The target was a phage tail assembly protein from Plasticicumulans sp., and the sequence used may represent a single domain of it.

Target sequence: MSDEREVVTLRYPVEFGGRRIEELRLRRPRAGDLIATDRVQGAHAKDAALAGHLAEVEPEVIRALDGADWMAVREVLAGFLFPIQAASDVP

Starting binder, a nanobody numbered sequentially along its chain: QVQLQESGGGSVQPGGSLTLSCAASGYTIIPFRMGWFRQAPGKENEGVAAILVLTRITTYADSVKGRFTISRDNAKDTVYLRMNSLKPEDTAIYYCASFFMVDGVYDVETYWGQGTQVTVSS

Folding the sequences together gives this model.
């Protein structure tokens, strides 16, 4: 199995721990990643916890994202969870 | 009310081309993804192509890679599927879909068009 990642290039890079972060590289989630967010309250907070796990960055990095970059990250997360290859209901 | 209207379907010979359009209206938030699905008689629904609205990342079924291209006109809220080198196996009803995050990334709502028929036969 390949460990493919989706890359989100940040419009507004984040400075953290003396590093300049210009992109997030998110792996596909596994059940354990989703389970780890079960106790987190709030839609944005759950999404942020998931994003941090998949990008392997500190929670502070996610919280420091520009809103536009955060929405792009959320878009990728939703894409992972609802892949086009799966059969779906059609009217 | 969210409404999706497909157009551009029809009959063509093998090797031909068609472009499908899907115009979206009636939503107050933008979708995170738009895409095309198809269903041939007696078969399960198959995802064909999708585009993420913000990042513009595209995904294609293996059976259509290199032949089909999805694009979106941001100003018109319209998604297109350009289909080249059409084969009899591409014959199906093609449905446009819009995907919305309702509450975070775990709760997605999908709206479907009525479908447009594509028939590829000699």
């Amino acid at each position: 199995m390949s460990d493919e990642r989706e890359v989100v290039t940040l419009r507004y890079p984040v400075e953290f721990g003396g590093r300049r972060i210009e992109e997030l590289r998110l792996r596909r989630p596994r059940a354990g990643d989703l389970i780890a967010t079960d106790r987190v309250q709030g839609a944005h907070a759950k999404d942020a916890a998931l994003a941090g796990h998949l990008a392997e960055v500190e929670p502070e990095v996610i919280r420091a994202l520009d809103g536009a970059d955060w929405m792009a990250v959320r878009e990728v997360l939703a894409g992972f969870l609802f892949p086009i290859q799966a059969a779906s209901d059609v009217p | 009310q969210v409404q999706l209207q497909e157009s551009g379907g029809g009959s063509v010979q093998p090797g031909g081309s068609l472009t499908l359009s899907c115009a979206a209206s009636g939503y107050t938030i933008i979708p995170f993804r738009m895409g095309w699905f198809r269903q041939a008689p007696g078969k399960e629904n198959e995802g064909v192509a999708a585009i993420l609205v913000l990042t513009r990342i595209t995904t294609y079924a293996d059976s259509v890679k290199g032949r089909f291209t999805i694009s979106r006109d941001n100003a018109k809220d319209t998604v297109y599927l350009r289909m080249n080198s059409l084969k009899p196996e591409d014959t199906a009803i093609y449905y446009c879909a819009s995907f919305f995050m309702v509450d975070g990334v775990y709760d997605v709502e999908t709206y479907w068009g009525q479908g447009t028929q594509v028939t590829v036969s000699s």

The site comprised a helical stretch of the target from M71 to L81, neighbouring helical residues between L34 and L50, the strand residue E6, and a loop running from F82 to P91. The nanobody met the helices with its CDR loops, while framework residues lay along the target's loop. Nothing was tested at the bench: all structures and effects on binding were computed.

## Variant 1: L52Q and G104L

L52Q in CDR2 and G104L in CDR3 left predicted binding essentially unchanged. Q52 gave up leucine's contact with target V76 but hydrogen-bonded to the backbone of target E75. L104 reached target A43 and K46, while the neighbouring V105 lost its backbone hydrogen bond to target D47. Gains and losses may have cancelled, and the starting design remained the running best.

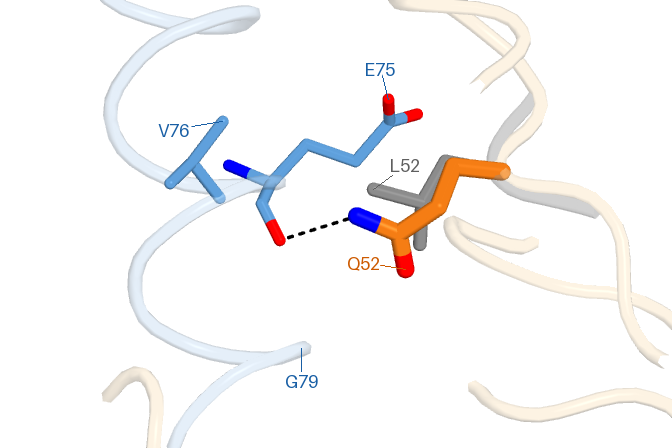
L52Q beside target E75, V76 and G79, with the old side chain gray, the new one orange and target residues blue. The close-ups each come from a single predicted structure, whose polar contacts are dashed; only those that persist from model to model count as bonds in the text.

## Variant 2: T55M and M101P

T55M in CDR2, combined with M101P in CDR3, was predicted to weaken binding. T55 had hydrogen-bonded to target E75, and M101 had rested against target R74 and A78. No reliable bound structure emerged, but methionine lacks threonine's hydroxyl and proline constrains the backbone, so either could have been responsible.

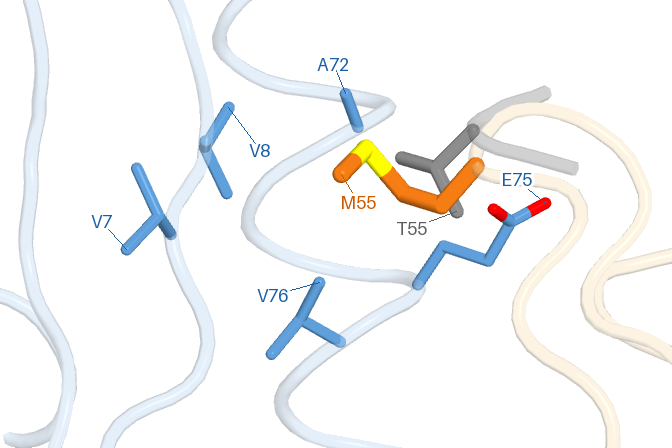
T55M near target A72, E75 and V76.

## Variant 3: L54I and V105A

L54I in CDR2 and V105A in CDR3 were predicted to strengthen binding. I54 kept leucine's contacts with target M71 and E75 and added A72. A105 no longer touched target R74 or L81, but retained L77, A78 and the backbone hydrogen bond to D47. A smaller side chain may have sat more easily between the helices, though the two effects could not be separated. This variant became the running best.

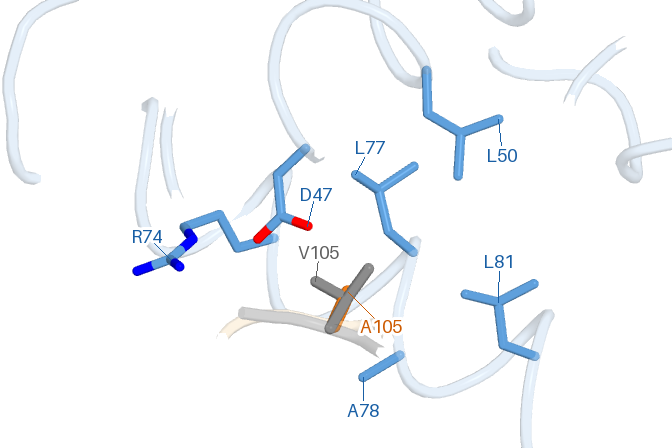
V105A among target D47, R74, L77, A78 and L81.

## Variant 4: I54E and A105H

With I54E and A105H, predicted binding weakened sharply, and the complex could not be modelled with confidence. Glutamate would bring a negative charge close to target E75, and histidine would need far more room than alanine beside target L77 and A78. Both were plausible liabilities.

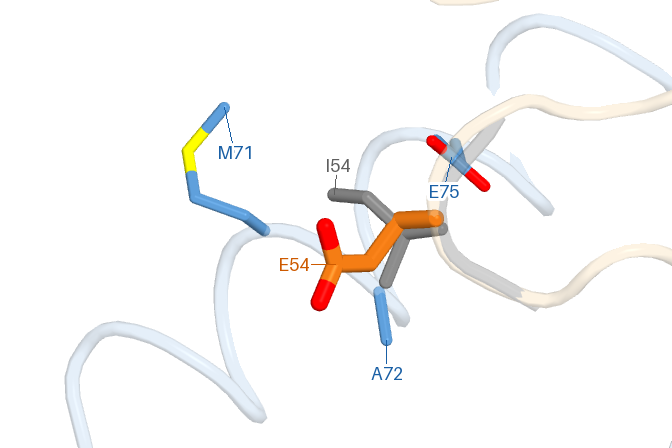
I54E near target M71, A72 and E75.

## Variant 5: I54F and M101P

I54F together with M101P was predicted to weaken binding greatly. The placement of the nanobody was uncertain, leaving it unknown whether a ring could take over isoleucine's contacts with target M71, A72 and E75. Proline at 101 had now accompanied two losses, though never alone.

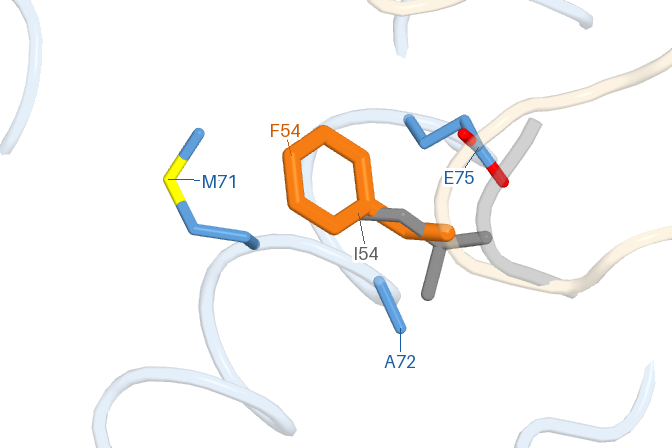
I54F alongside target M71, A72 and E75.

## Variant 6: F32Y and A50F

F32Y in CDR1 and A50F in CDR2 weakened predicted binding. Y32 still lay against target E75 and A78, and F50 against target I84, so both larger side chains found no new partner. Framework W112 lost a hydrogen bond to the backbone of target D89, perhaps because added bulk shifted the target's loop.

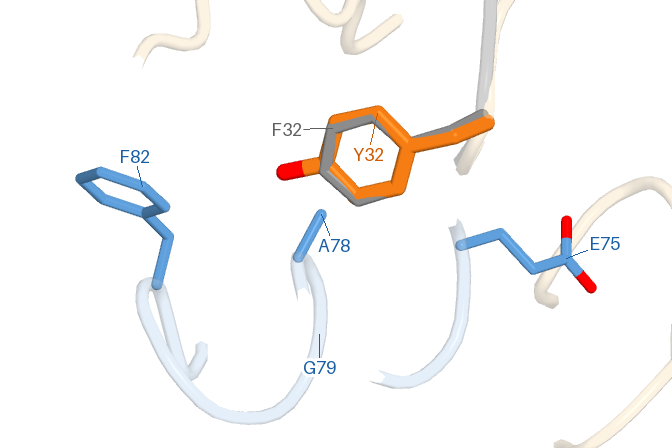
F32Y beside target E75, A78, G79 and F82.

## Variant 7: M101Y and V108Q

The CDR3 pair M101Y and V108Q brought a large predicted loss of binding. Y101 kept target R74 and hydrogen-bonded to the backbone of E75, but left A78. Q108 still touched target F82, now with a polar amide in place of a hydrophobic group. Poorer nonpolar packing may have outweighed the new bond.

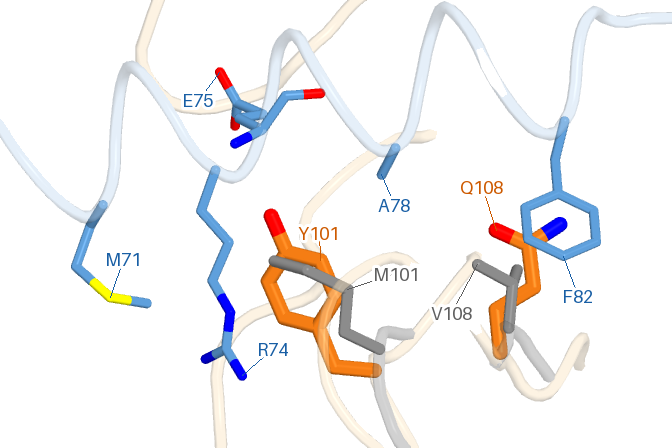
M101Y and V108Q with target R74, E75, A78 and F82.

## Variant 8: R33L and T55G

R33L in CDR1, paired with T55G, was predicted to weaken binding severely. R33 had hydrogen-bonded to the backbone of target F82 and touched I84, whereas leucine only grazed F82. G55 kept its backbone bond to target E75 but lost the side-chain bond and the contact with A72. Removing polar anchors from both CDR1 and CDR2 probably explained the loss.

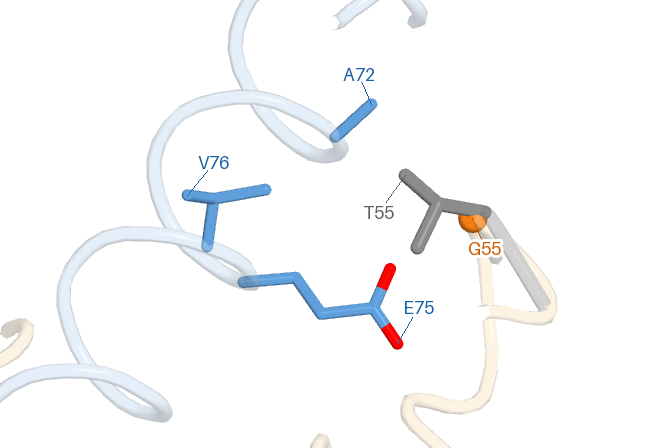
T55G near target A72, E75 and V76.

## Variant 9: F32Y and L52R

Combining F32Y with L52R was predicted to weaken binding. Y32 again reproduced phenylalanine's contacts. R52 formed a salt bridge with target E6 but lost leucine's contact with V76. An exposed ion pair often gains little over solvation by water, and this one may not have repaid the lost packing or any cost of the tyrosine.

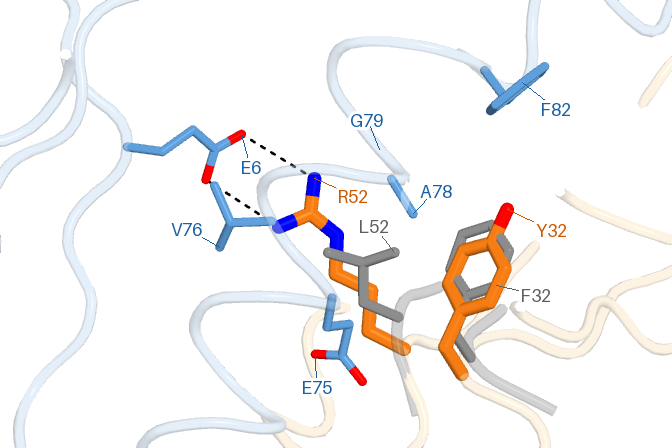
F32Y and L52R with target E6, E75, V76 and A78.

## Variant 10: L52H and A105E

For L52H with A105E, the model predicted much weaker binding and gave no dependable arrangement of the complex. L52 had packed against target E75 and V76. A105 had sat beside target L77 and A78 with its backbone bonded to D47, so a glutamate there would probably face both crowding and a like charge.

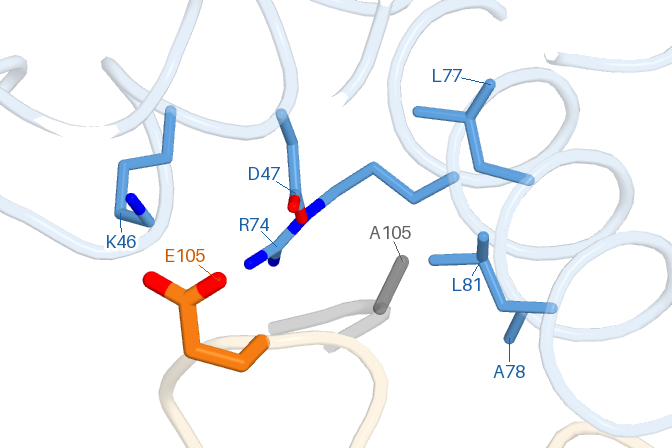
A105E laid onto the earlier design's pose, near target D47, L77 and A78.

## Variant 11: L52Y and Y106F

L52Y and the CDR3 substitution Y106F strengthened predicted binding. Y52 exchanged contact with target V76 for G79, where the absence of a side chain can let a ring lie close to the helix. F106 lost the hydrogen bond to target T37 but kept L34, K46, L50 and L81, a largely nonpolar pocket that seemed not to need the hydroxyl. Binder F99 also gained contact with target I84. Both substitutions were carried into the new running best.

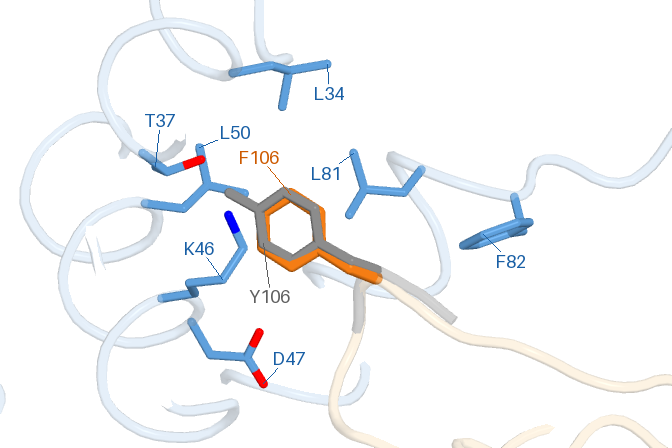
Y106F among target L34, T37, K46, L50 and L81.

## Variant 12: R33F and Y52R

R33F and Y52R were predicted to weaken binding considerably. F33 touched target G79 but could not replace arginine's hydrogen bond to the backbone of F82, and it lost I84. R52 again paired with target E6, giving up tyrosine's contact with G79. Once more, that salt bridge appeared insufficient to offset what was lost.

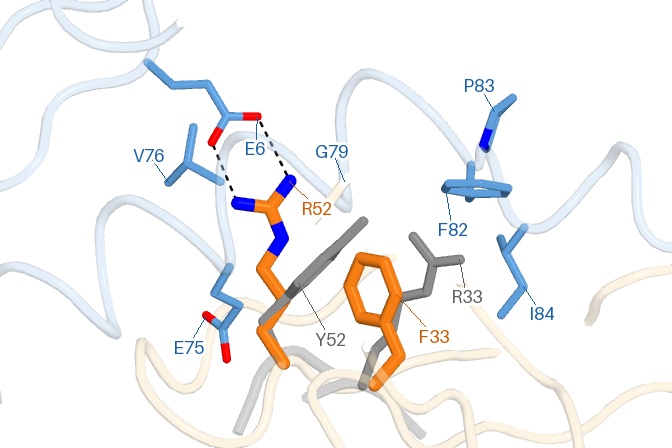
Y52R and R33F with target E6, E75, G79, F82 and I84.

## Variant 13: I54R and T55E

Predicted binding weakened with I54R and T55E. R54 made a salt bridge with target E75, but the backbone hydrogen bonds from binder positions 53, 54 and 55 to that residue disappeared, as did threonine's side-chain bond. Y52 also lost its packing. The acidic E55 may have pushed CDR2 away from the glutamate it had been holding.

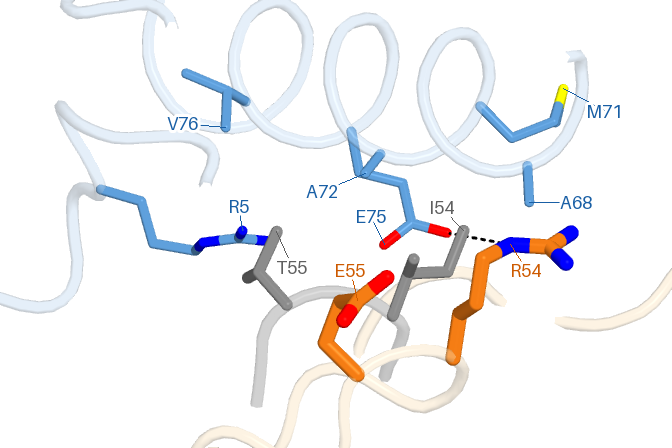
I54R and T55E near target R5, M71, A72 and E75.

## Variant 14: I54L and F106H

The reversion I54L, made together with F106H, was predicted to weaken binding. L54 made the same contacts as isoleucine. H106 gained a hydrogen bond to target D47 but lost target L34 and L50. This pointed to poorer filling of the nonpolar pocket, although a contribution from position 54 could not be excluded.

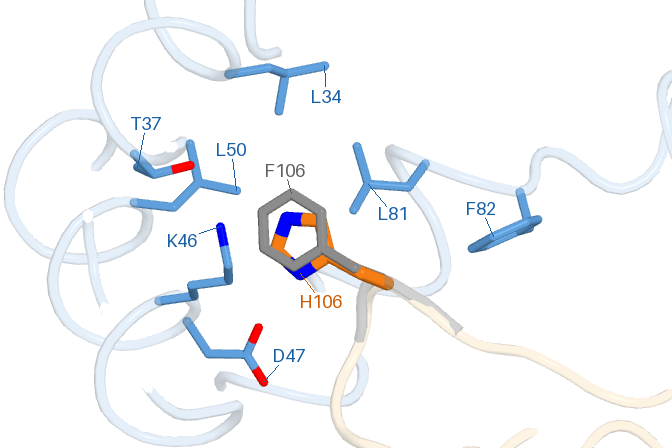
F106H among target L34, K46, D47, L50 and L81.

## Variant 15: R33W and A50L

R33W with A50L caused a steep fall in predicted binding, and no trustworthy model of the complex was obtained. Both original residues had touched target I84. Two bulkier hydrophobic side chains might have crowded it, and tryptophan was unlikely to reproduce arginine's bond to the backbone of target F82.

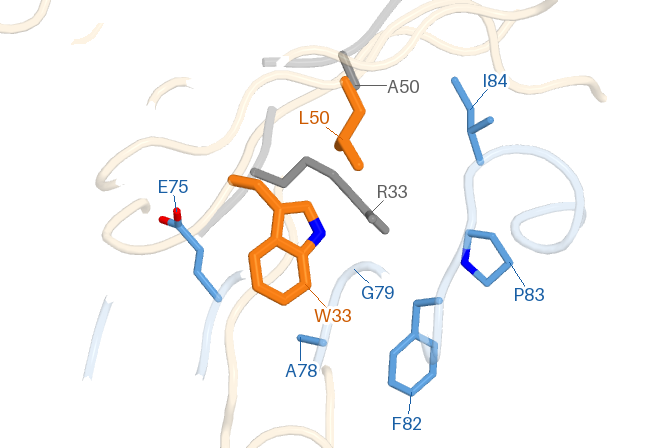
R33W and A50L near target F82, P83 and I84.

## Variant 16: A50L and I57V

The CDR2 substitutions A50L and I57V were predicted to make binding much weaker. Binder L50 touched target I84 just as alanine had, and V57 lost only a marginal contact with target E6. The contacts did not explain so large an effect, though crowding at position 50 would fit every enlargement tried there.

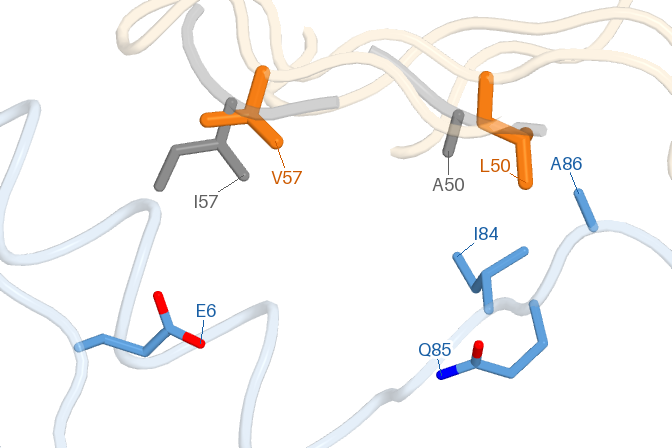
A50L and I57V with target E6, I84, Q85 and A86.

## Variant 17: F32I and V53A

F32I, together with V53A in CDR2, weakened predicted binding. Isoleucine only brushed target E75 and A78, which the phenyl ring had covered, and binder F99 lost contact with target I84. A53 preserved the backbone hydrogen bond to target E75, making the missing ring the more evident explanation.

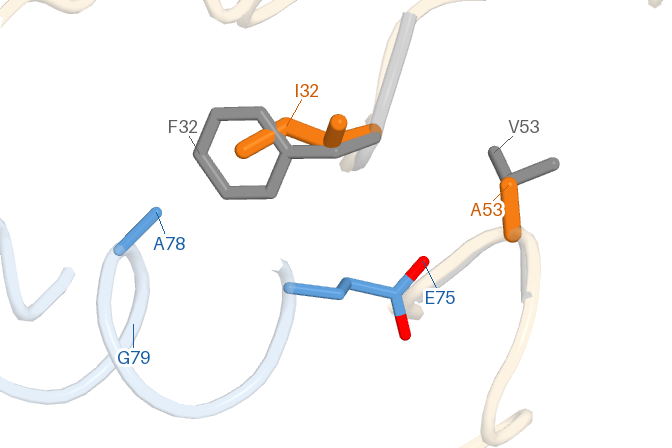
F32I and V53A beside target E75, A78 and G79.

## Variant 18: F32G and G104F

F32G and G104F were predicted to weaken binding drastically, and the bound position could not be established. Glycine removed the ring that had covered target E75 and A78. Phenylalanine added bulk near target A43, D47 and R74, although leucine had been accommodated at position 104 earlier, so size alone was an uncertain explanation.

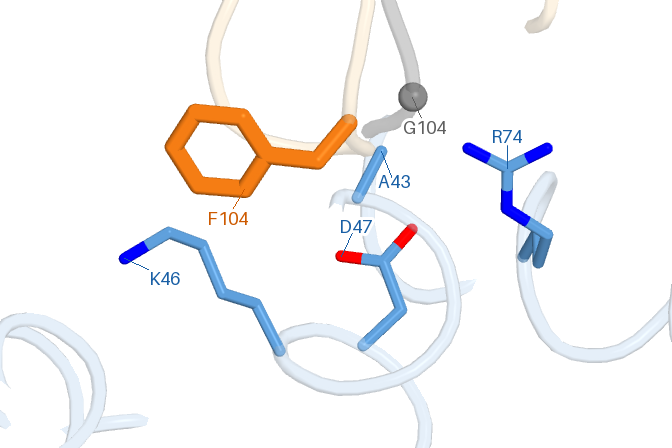
G104F near target A43, K46, D47 and R74.

## Variant 19: F32A and R56K

F32A, with R56K in CDR2, produced a marked weakening of predicted binding. A32 lost target A78 and scarcely reached E75. K56 had no consistent target contact, but arginine had made only a glancing one. Loss of the ring at position 32 was again the likelier cause.

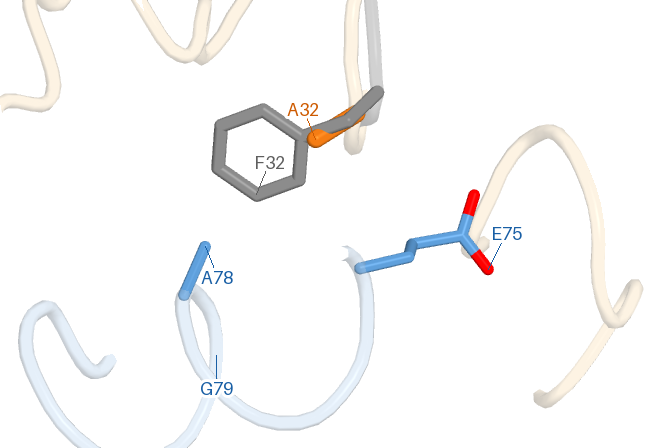
F32A beside target E75, A78 and G79.

## The final design and the target's preferences

The best design overall was variant 11, carrying L52Y, L54I, V105A and Y106F. It was predicted to bind much more strongly than the starting nanobody, with moderate confidence in the modelled interface.

Final sequence: QVQLQESGGGSVQPGGSLTLSCAASGYTIIPFRMGWFRQAPGKENEGVAAIYVITRITTYADSVKGRFTISRDNAKDTVYLRMNSLKPEDTAIYYCASFFMVDGAFDVETYWGQGTQVTVSS

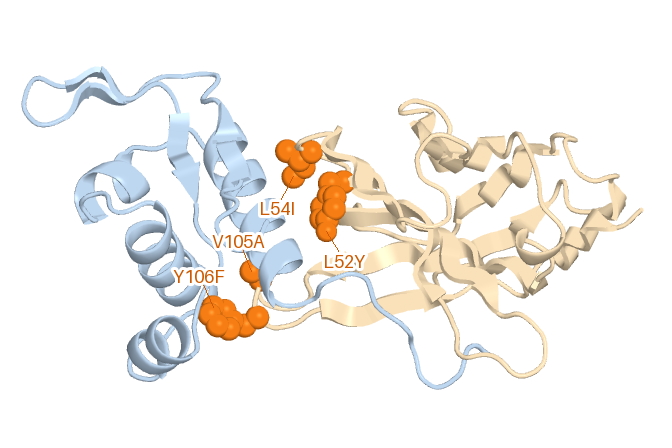
The final complex, with the target pale blue, the binder pale orange and side chains that differ from the start as orange spheres.

Because substitutions came in pairs, the preference at any one position remained an inference. Along the target's M71 to L81 helix, the predictions favored CDR2 holding target E75 through the backbone of residues 53 to 55 and the hydroxyl of T55. Around that anchor they favored phenylalanine at binder position 32, tyrosine at 52, isoleucine at 54 and methionine at 101.

Between the helices, they favored a small residue at binder position 105 and a nonpolar ring at 106, facing target L34, L50 and L81. At the target's loop, they favored binder R33 bonded to the backbone of target F82, a hydrophobic V108 against its ring, and a small A50 beside target I84.

The changes to avoid, on these predictions, were shrinking position 32, replacing R33 or T55, enlarging 50 or 105, placing proline at 101, and bringing acidic side chains near target E75 or D47. New salt bridges and hydrogen bonds gave no predicted net gain when they came at the expense of existing packing or backbone bonds.